Sequence changes in a minibinder against a NUDIX hydrolase

The target is a NUDIX hydrolase from Gammaproteobacteria.

Target sequence: MTISRERTCVLCLRGNQLLAIEMEDPMTTKRYWSFPGGGVEETETPEDCAVRETLEESGYQVALTSDAFTNNYRFRWNGNTYDCTTHWYMAELASEEKGQVYDEAYILQSSWLAWPRCRQLFLFNPGIVAALDHWLPINA

Starting binder sequence: QDKFTKEELEELIEDAQDALYQFDLSVDEALKFVQMILKEMKEVMSEKQFKYFVEKFMEAYEEWLKEQ

Folding the sequences together gives this model.
């Protein structure tokens, strides 16, 4: 079963750290690192979605610092295949205060991961790697 | 010389194999994914561990291709 989704994700940089989330697939119990994001709702822009989902999933208020990089990728999650068009934004903290997290049960934690060292956590996710290579190329 | 324990190496192999199915890749996307994985793993593994990784990962990739 394939489910089409328009999504956003945020690459929030604080110094040499990226704000990441750890997730657990409810069906397989396999754990993944990803970035704050979610499905764009009919009543919001992708930019509003990116900020809202980051606050909900991590507790951090962010300001976007880039236009979107948009890619398409499919992934299996909770027994379904999702065909996602994902808009990736760079962001920075608007406040250092971490608020209450209002996320789904499958989000285990948020954490600040050292960049570029944390890149290896995402190597097996081609959609994420493409976004990281676009916004945070290592070969400088 | 070996950068990973045997257990860590087997987990890396399994994760790479699982990703072929996790992300429902097209044939073109899978080729790019395989190329990137091989490039990255070569940088972090000993030559011996990389050869073993390639052997196991390419077996799975070839099986995946037959299913497409």
């Amino acid at each position: 079963m394939t489910i089409s989704r328009e999504r956003t994700c945020v690459l929030c940089l604080r110094g040499n750290q990226l704000l990441a989330i750890e997730m657990e697939d409810p069906m397989t119990t396999k754990r993944y690192w990803s970035f704050p994001g979610g499905g764009v709702e009919e009543t919001e822009t992708p930019e509003d979605c990116a900020v809202r989902e980051t606050l909900e999933e991590s507790g951090y208020q962010v300001a976007l610092t880039s236009d979107a990089f948009t890619n398409n990728y499919r992934f299996r999650w909770n027994g379904n295949t999702y065909d996602c068009t994902t808009h990736w934004y760079m962001a920075e903290l608007a406040s250092e205060e971490k608020g209450q997290v209002y996320d789904e049960a499958y989000i285990l934690q948020s954490s600040w991961l050292a960049w570029p060292r944390c890149r290896q956590l995402f190597l097996f996710n081609p959609g994420i790697v493409a976004a990281l290579d676009h916004w945070l190329p290592i070969n400088a | 010389q070996d950068k990973f324990t045997k257990e860590e190496l087997e987990e890396l192999i399994e994760d790479a194999q699982d990703a072929l199915y996790q992300f429902d890749l097209s044939v073109d996307e899978a080729l790019k994914f395989v190329q990137m994985i091989l490039k990255e793993m070569k940088e972090v593994m000993s030559e011996k561990q990389f050869k073993y990784f390639v052997e196991k990962f390419m077996e799975a990739y070839e099986e995946w291709l037959k299913e497409q």

All structures and mutational effects described here are predicted by a model, not measured.

1. The first mutant, A16E, replaces an alanine in the binder's first helix that rests against target F124. By the model, it is less likely to bind, and the starting design remains the current lead. No reliable complex emerges, perhaps because a larger, charged side chain sits poorly against an aromatic ring.

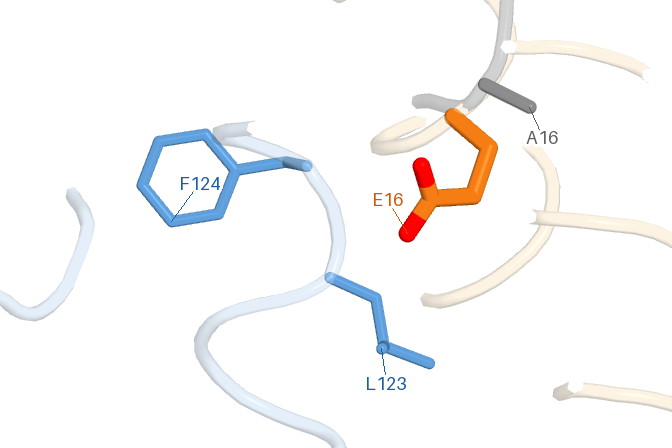
A16E near target L123 and F124, with the old side chain gray, the new one orange and target residues blue. Throughout, dashed lines are the polar contacts of just the one model drawn; only those that persist from model to model count as bonds in the text.

2. Q22R changes a first-helix glutamine that hydrogen-bonds to target Y32 and the backbone of target R76. The mutation is expected to help and is carried forward. Arginine keeps the backbone pairing and lies against target Y32, which now hydrogen-bonds to binder D18, although D18 loses its salt bridge to target K30. A cation beside the tyrosine ring may account for the gain.

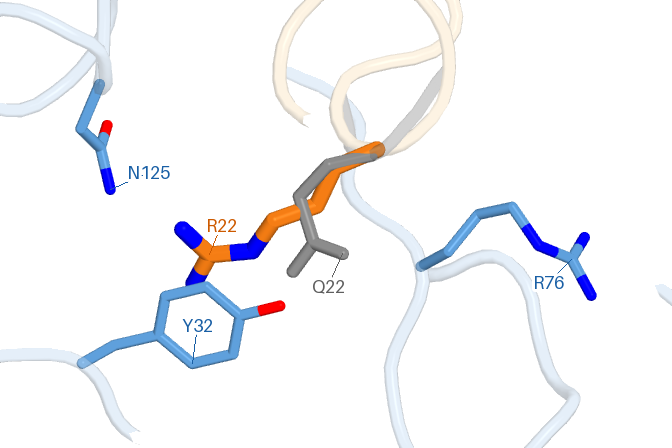
Q22R beside target Y32, R76 and N125.

3. D15V+D18I removes two first-helix acids: D15 touches target F124, while D18 meets target K30 and Y32. The pair is expected to hurt greatly. The binder cannot be placed with confidence, possibly because these hydrophobic replacements offer neither charge complementarity nor side-chain hydrogen bonds.

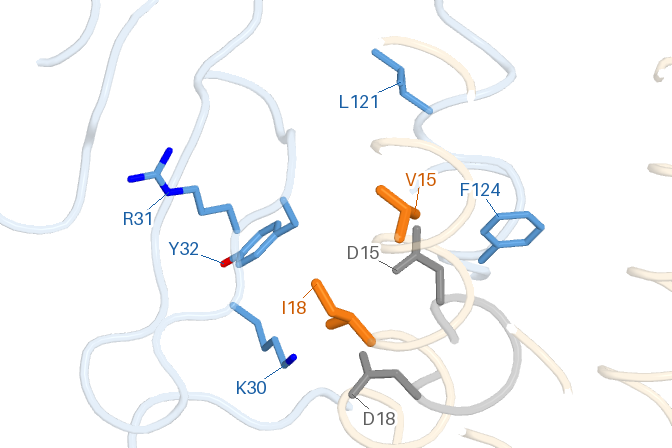
D15V+D18I with target K30, R31, Y32, L121 and F124.

4. D15K+F33Y alters D15, against target F124, and second-helix F33, against target F124 and P126. The model finds this mutant far more likely to bind, and it becomes the current lead. K15 touches target F124, and Y33 retains only target P126. Binder E14 and D18 gain salt bridges to target K30, and binder M36 reaches target L123. Better charge pairing may contribute, but neither mutation can be credited alone.

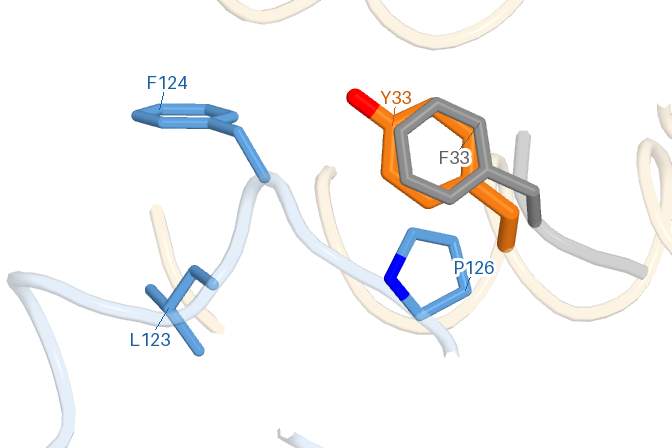
F33Y near target L123, F124 and P126.

5. A16G+F23L trims A16, beside target F124, and loop residue F23, which contacts target F75, N125 and P126. Together they are expected to hurt. G16 only grazes its partner, and L23 keeps just target P126. Despite new contacts elsewhere, thinner packing or glycine's weak helix preference could explain the loss.

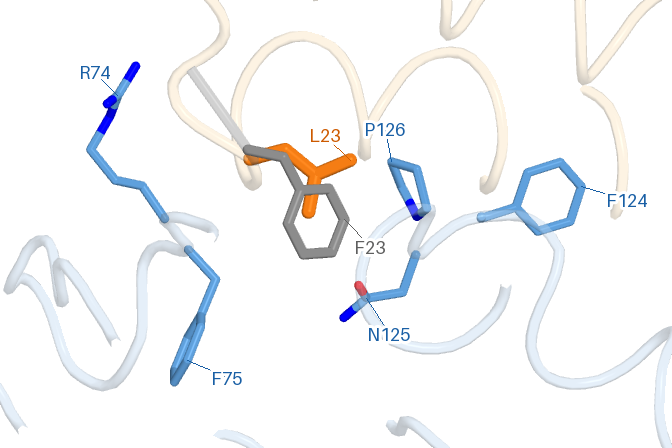
F23L among target R74, F75, F124, N125 and P126.

6. R22Q+Q35K changes R22, which lies against target Y32 and pairs backbones with target R76, and second-helix Q35, which has no lasting target contact. Binding is predicted to be less likely. Q22 keeps only the backbone bond and K35 gains no partner, suggesting that the lost tyrosine contact matters.

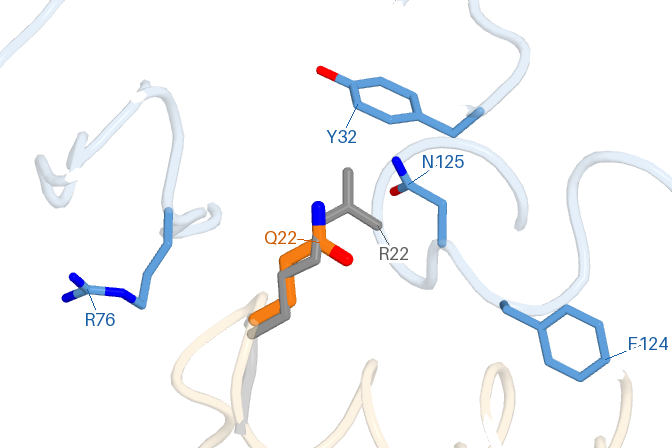
R22Q with target Y32, R76, F124 and N125.

7. Y21W+F23R replaces first-helix Y21, which brushes target R76, and F23, set against target F75, N125 and P126. This mutant is far less likely to bind, by the model, and has no dependable pose. Putting a charge into a largely nonpolar patch is a plausible cause, though the tryptophan may contribute.

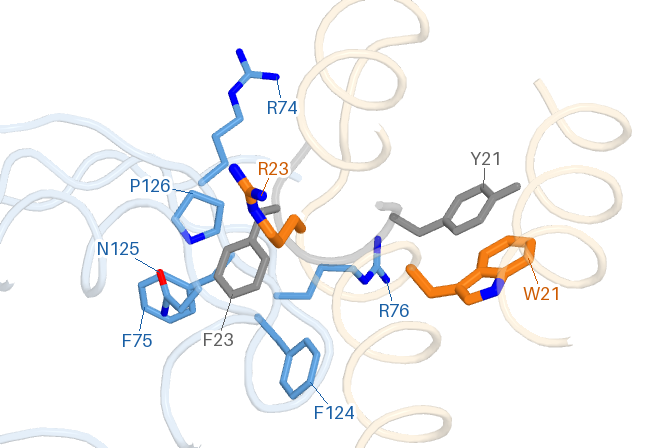
Y21W+F23R near target R74, F75, R76, F124, N125 and P126.

8. A16Q+R22G changes the alanine against target F124 and the arginine contacting target Y32 and R76. The combination is expected to hurt severely. With no trustworthy complex to inspect, crowding at position 16 and loss of the arginine side chain both remain possible causes.

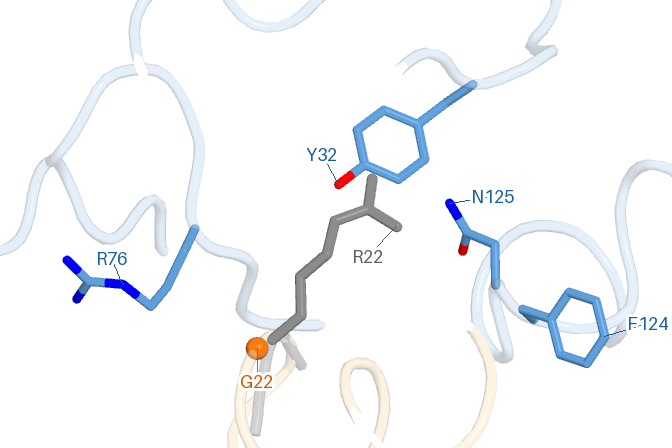
R22G, laid onto the earlier design's pose, with target Y32, R76, F124 and N125.

9. K15L+R22L substitutes leucine for the cations lying against target F124 and Y32, respectively. The model makes binding far less likely. L15 still touches target F124, whereas L22 loses target Y32 and keeps only its backbone bond. That loss, or the removal of positive charge, may be responsible.

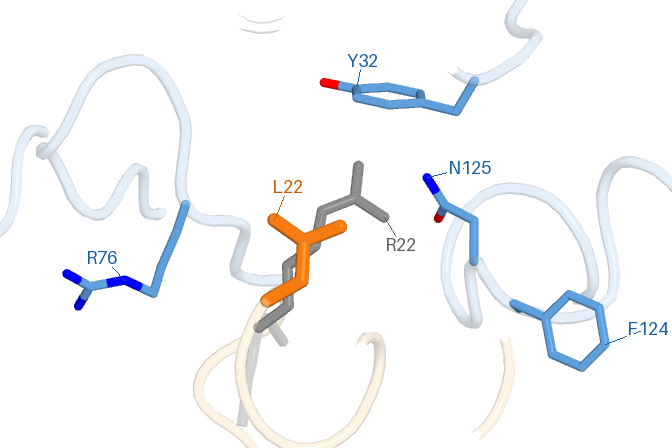
R22L beside target Y32, R76, F124 and N125.

10. A16M enlarges the alanine facing target F124. It is expected to hurt greatly. Methionine reaches target L123 and F124, and two hydrogen bonds appear elsewhere, but binder L12, K15 and I37 all lose target F124. The longer side chain appears to wedge its neighbors away from the ring.

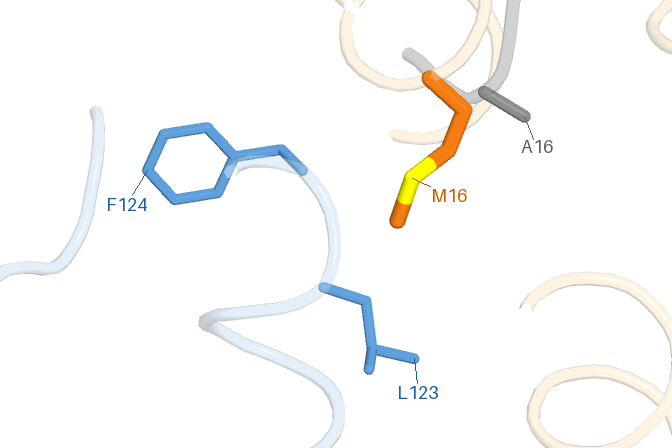
A16M against target L123 and F124.

11. R22I puts a branched hydrophobic residue in place of the arginine contacting target Y32 and R76. By the model, this mutant is far less likely to bind. Both contacts survive, so they do not explain the result; arginine's charge or greater helix propensity may matter.

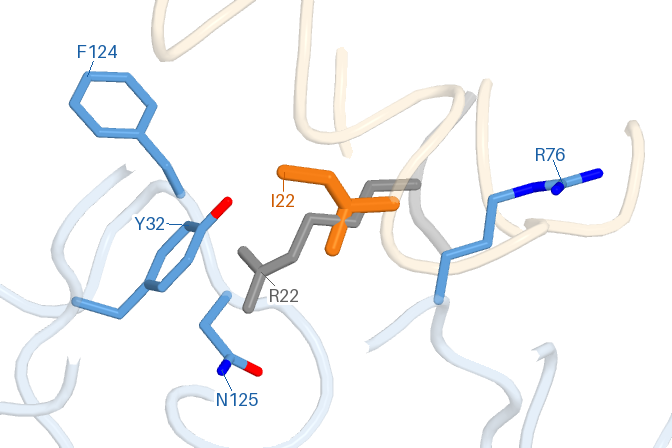
R22I near target Y32, R76, F124 and N125.

12. K15R exchanges the lysine against target F124 for another cation. The predicted likelihood of binding is about unchanged, and the current lead keeps lysine. Arginine preserves the contact and adds a hydrogen bond to the backbone of target R31, without evident benefit. Either long, basic side chain seems acceptable.

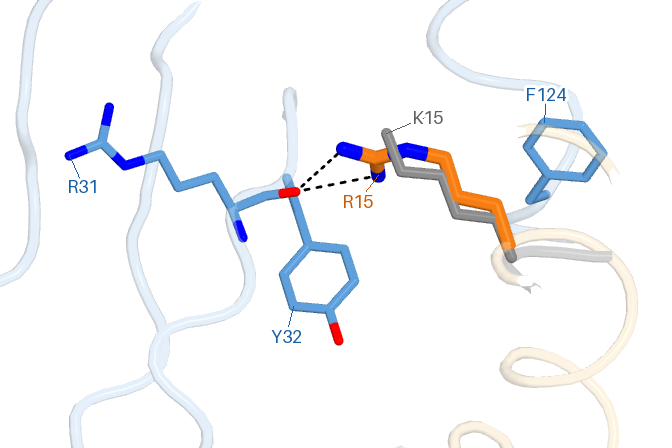
K15R with target R31, Y32 and F124.

13. A16L places leucine at the alanine adjoining target F124. Binding becomes far less likely, according to the model. Like methionine, leucine touches target L123 and F124 while binder L12, K15 and I37 lose the ring, strengthening the inference that this position has little room.

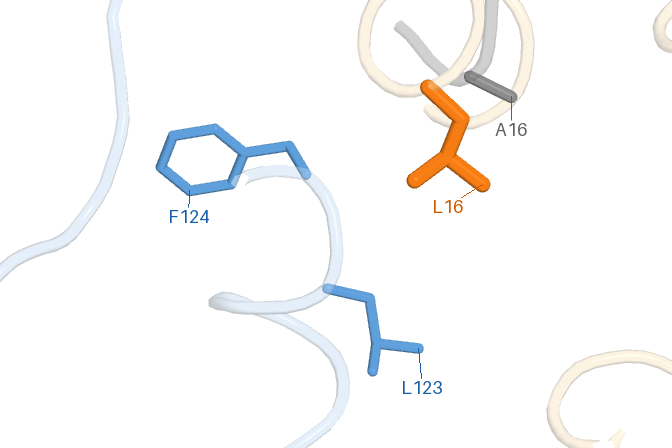
A16L against target L123 and F124.

14. L25F+D28E changes loop residue L25, which touches target P126, and second-helix D28, which has no stable target partner. The pair is expected to help, and both enter the current lead. F25 keeps the proline contact, while E28 remains unengaged. Binder D24 gains a backbone hydrogen bond with target R74, and binder D18 and Y33 settle against target K30 and F124, respectively. Aromatic packing on proline is a plausible, though unisolated, cause.

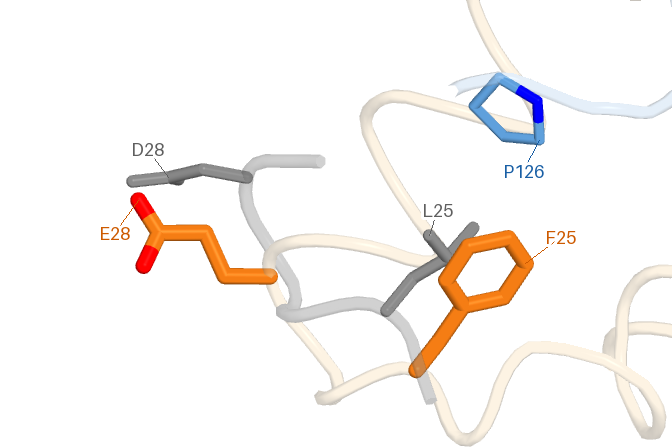
L25F+D28E with target P126.

15. R22Q, now alone, replaces the arginine contacting target Y32 and R76. It is expected to hurt greatly. Glutamine keeps both contacts and hydrogen-bonds to target Y32, but binder D18 loses its own bond to that tyrosine. This reverses the exchange in mutant 2, suggesting that arginine supports the better arrangement.

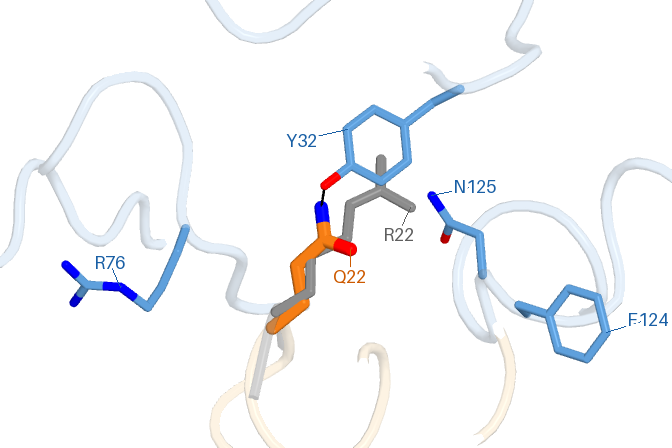
R22Q beside target Y32, R76, F124 and N125.

16. R22Q+E55K combines the same change beside target Y32 with a charge reversal at third-helix E55, which lacks a persistent target contact. The model rates it less likely to bind than the current lead. Q22 again takes over the tyrosine hydrogen bond from binder D18. K55 gains no partner, so contacts do not explain why the penalty is milder than for R22Q alone.

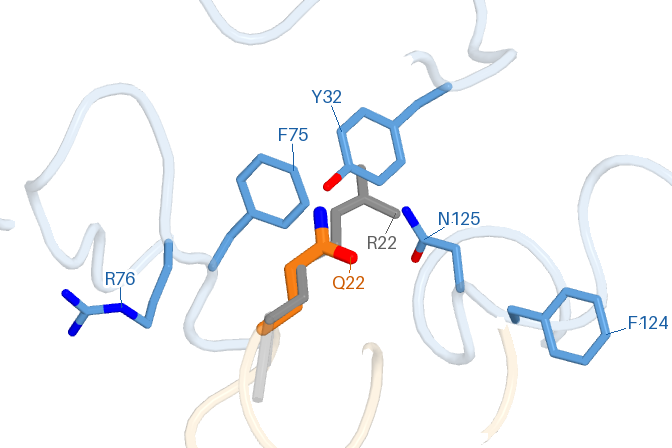
R22Q with target Y32, F75, R76, F124 and N125.

17. F23Y+E40V alters F23, against target F75, N125 and P126, and second-helix E40, which forms a salt bridge with target R119 and touches target L123. These mutations are expected to hurt severely. Y23 keeps its contacts and hydrogen-bonds to target N125, but V40 retains only target L123, and binder Y33 loses target F124 and P126. Either the missing salt bridge or the disturbed packing could be responsible.

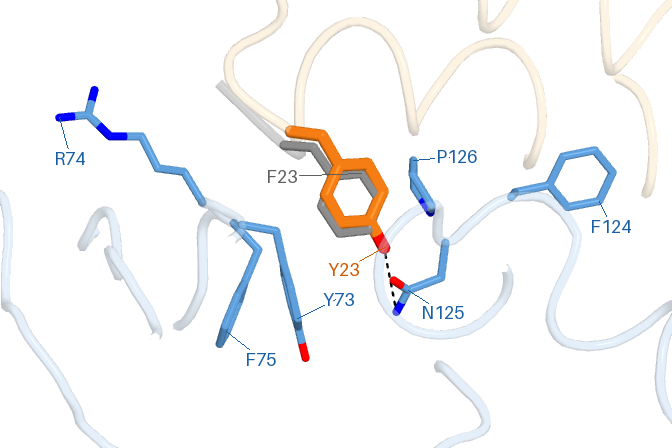
F23Y among target Y73, R74, F75, F124, N125 and P126.

18. F23G+Y33F removes the ring contacting target F75, N125 and P126 and the hydroxyl of the tyrosine against target F124 and P126. By the model, the mutant is far less likely to bind. F33 preserves its contacts, whereas G23 merely skims target R74 and F75. The vacated patch is the likelier cause, though the mutations are not tested separately.

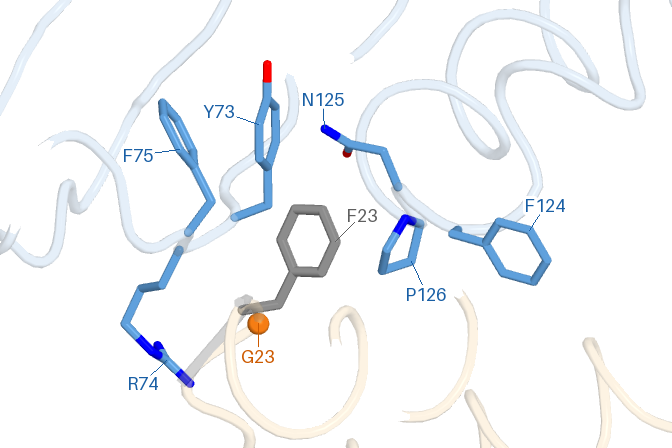
F23G among target Y73, R74, F75, F124, N125 and P126.

The best design overall is mutant 14, carrying D15K+Q22R+L25F+D28E+F33Y. By the model, it is far more likely to bind than the starting design.

Final sequence: QDKFTKEELEELIEKAQDALYRFDFSVEEALKYVQMILKEMKEVMSEKQFKYFVEKFMEAYEEWLKEQ

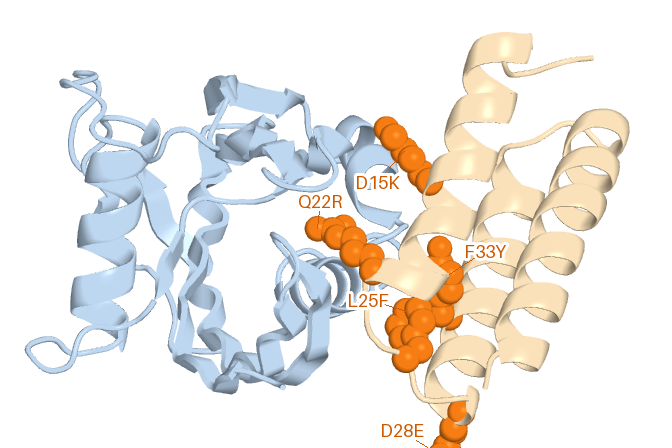
The final complex, with the target pale blue, the binder pale orange and side chains that differ from the start as orange spheres.

The predictions favor a binder that surrounds target F124 with L12, K15, A16, A19, Y33 and I37. Position 16 is best left as alanine, while position 15 accepts lysine or arginine. In the binder's loop, they favor F23 against target F75, N125 and P126, and F25 against target P126, although the evidence for these residues and for Y33 comes from paired mutations.

Around this core, the favored design places R22 against target Y32, with its backbone paired to target R76, and retains the acids D18, D24 and E40 opposite target K30, R74 and R119, respectively. The predictions argue most directly against enlarging position 16 or putting a neutral residue at position 22. Combinations that replace F23 or make D18 or E40 hydrophobic are also expected to hurt.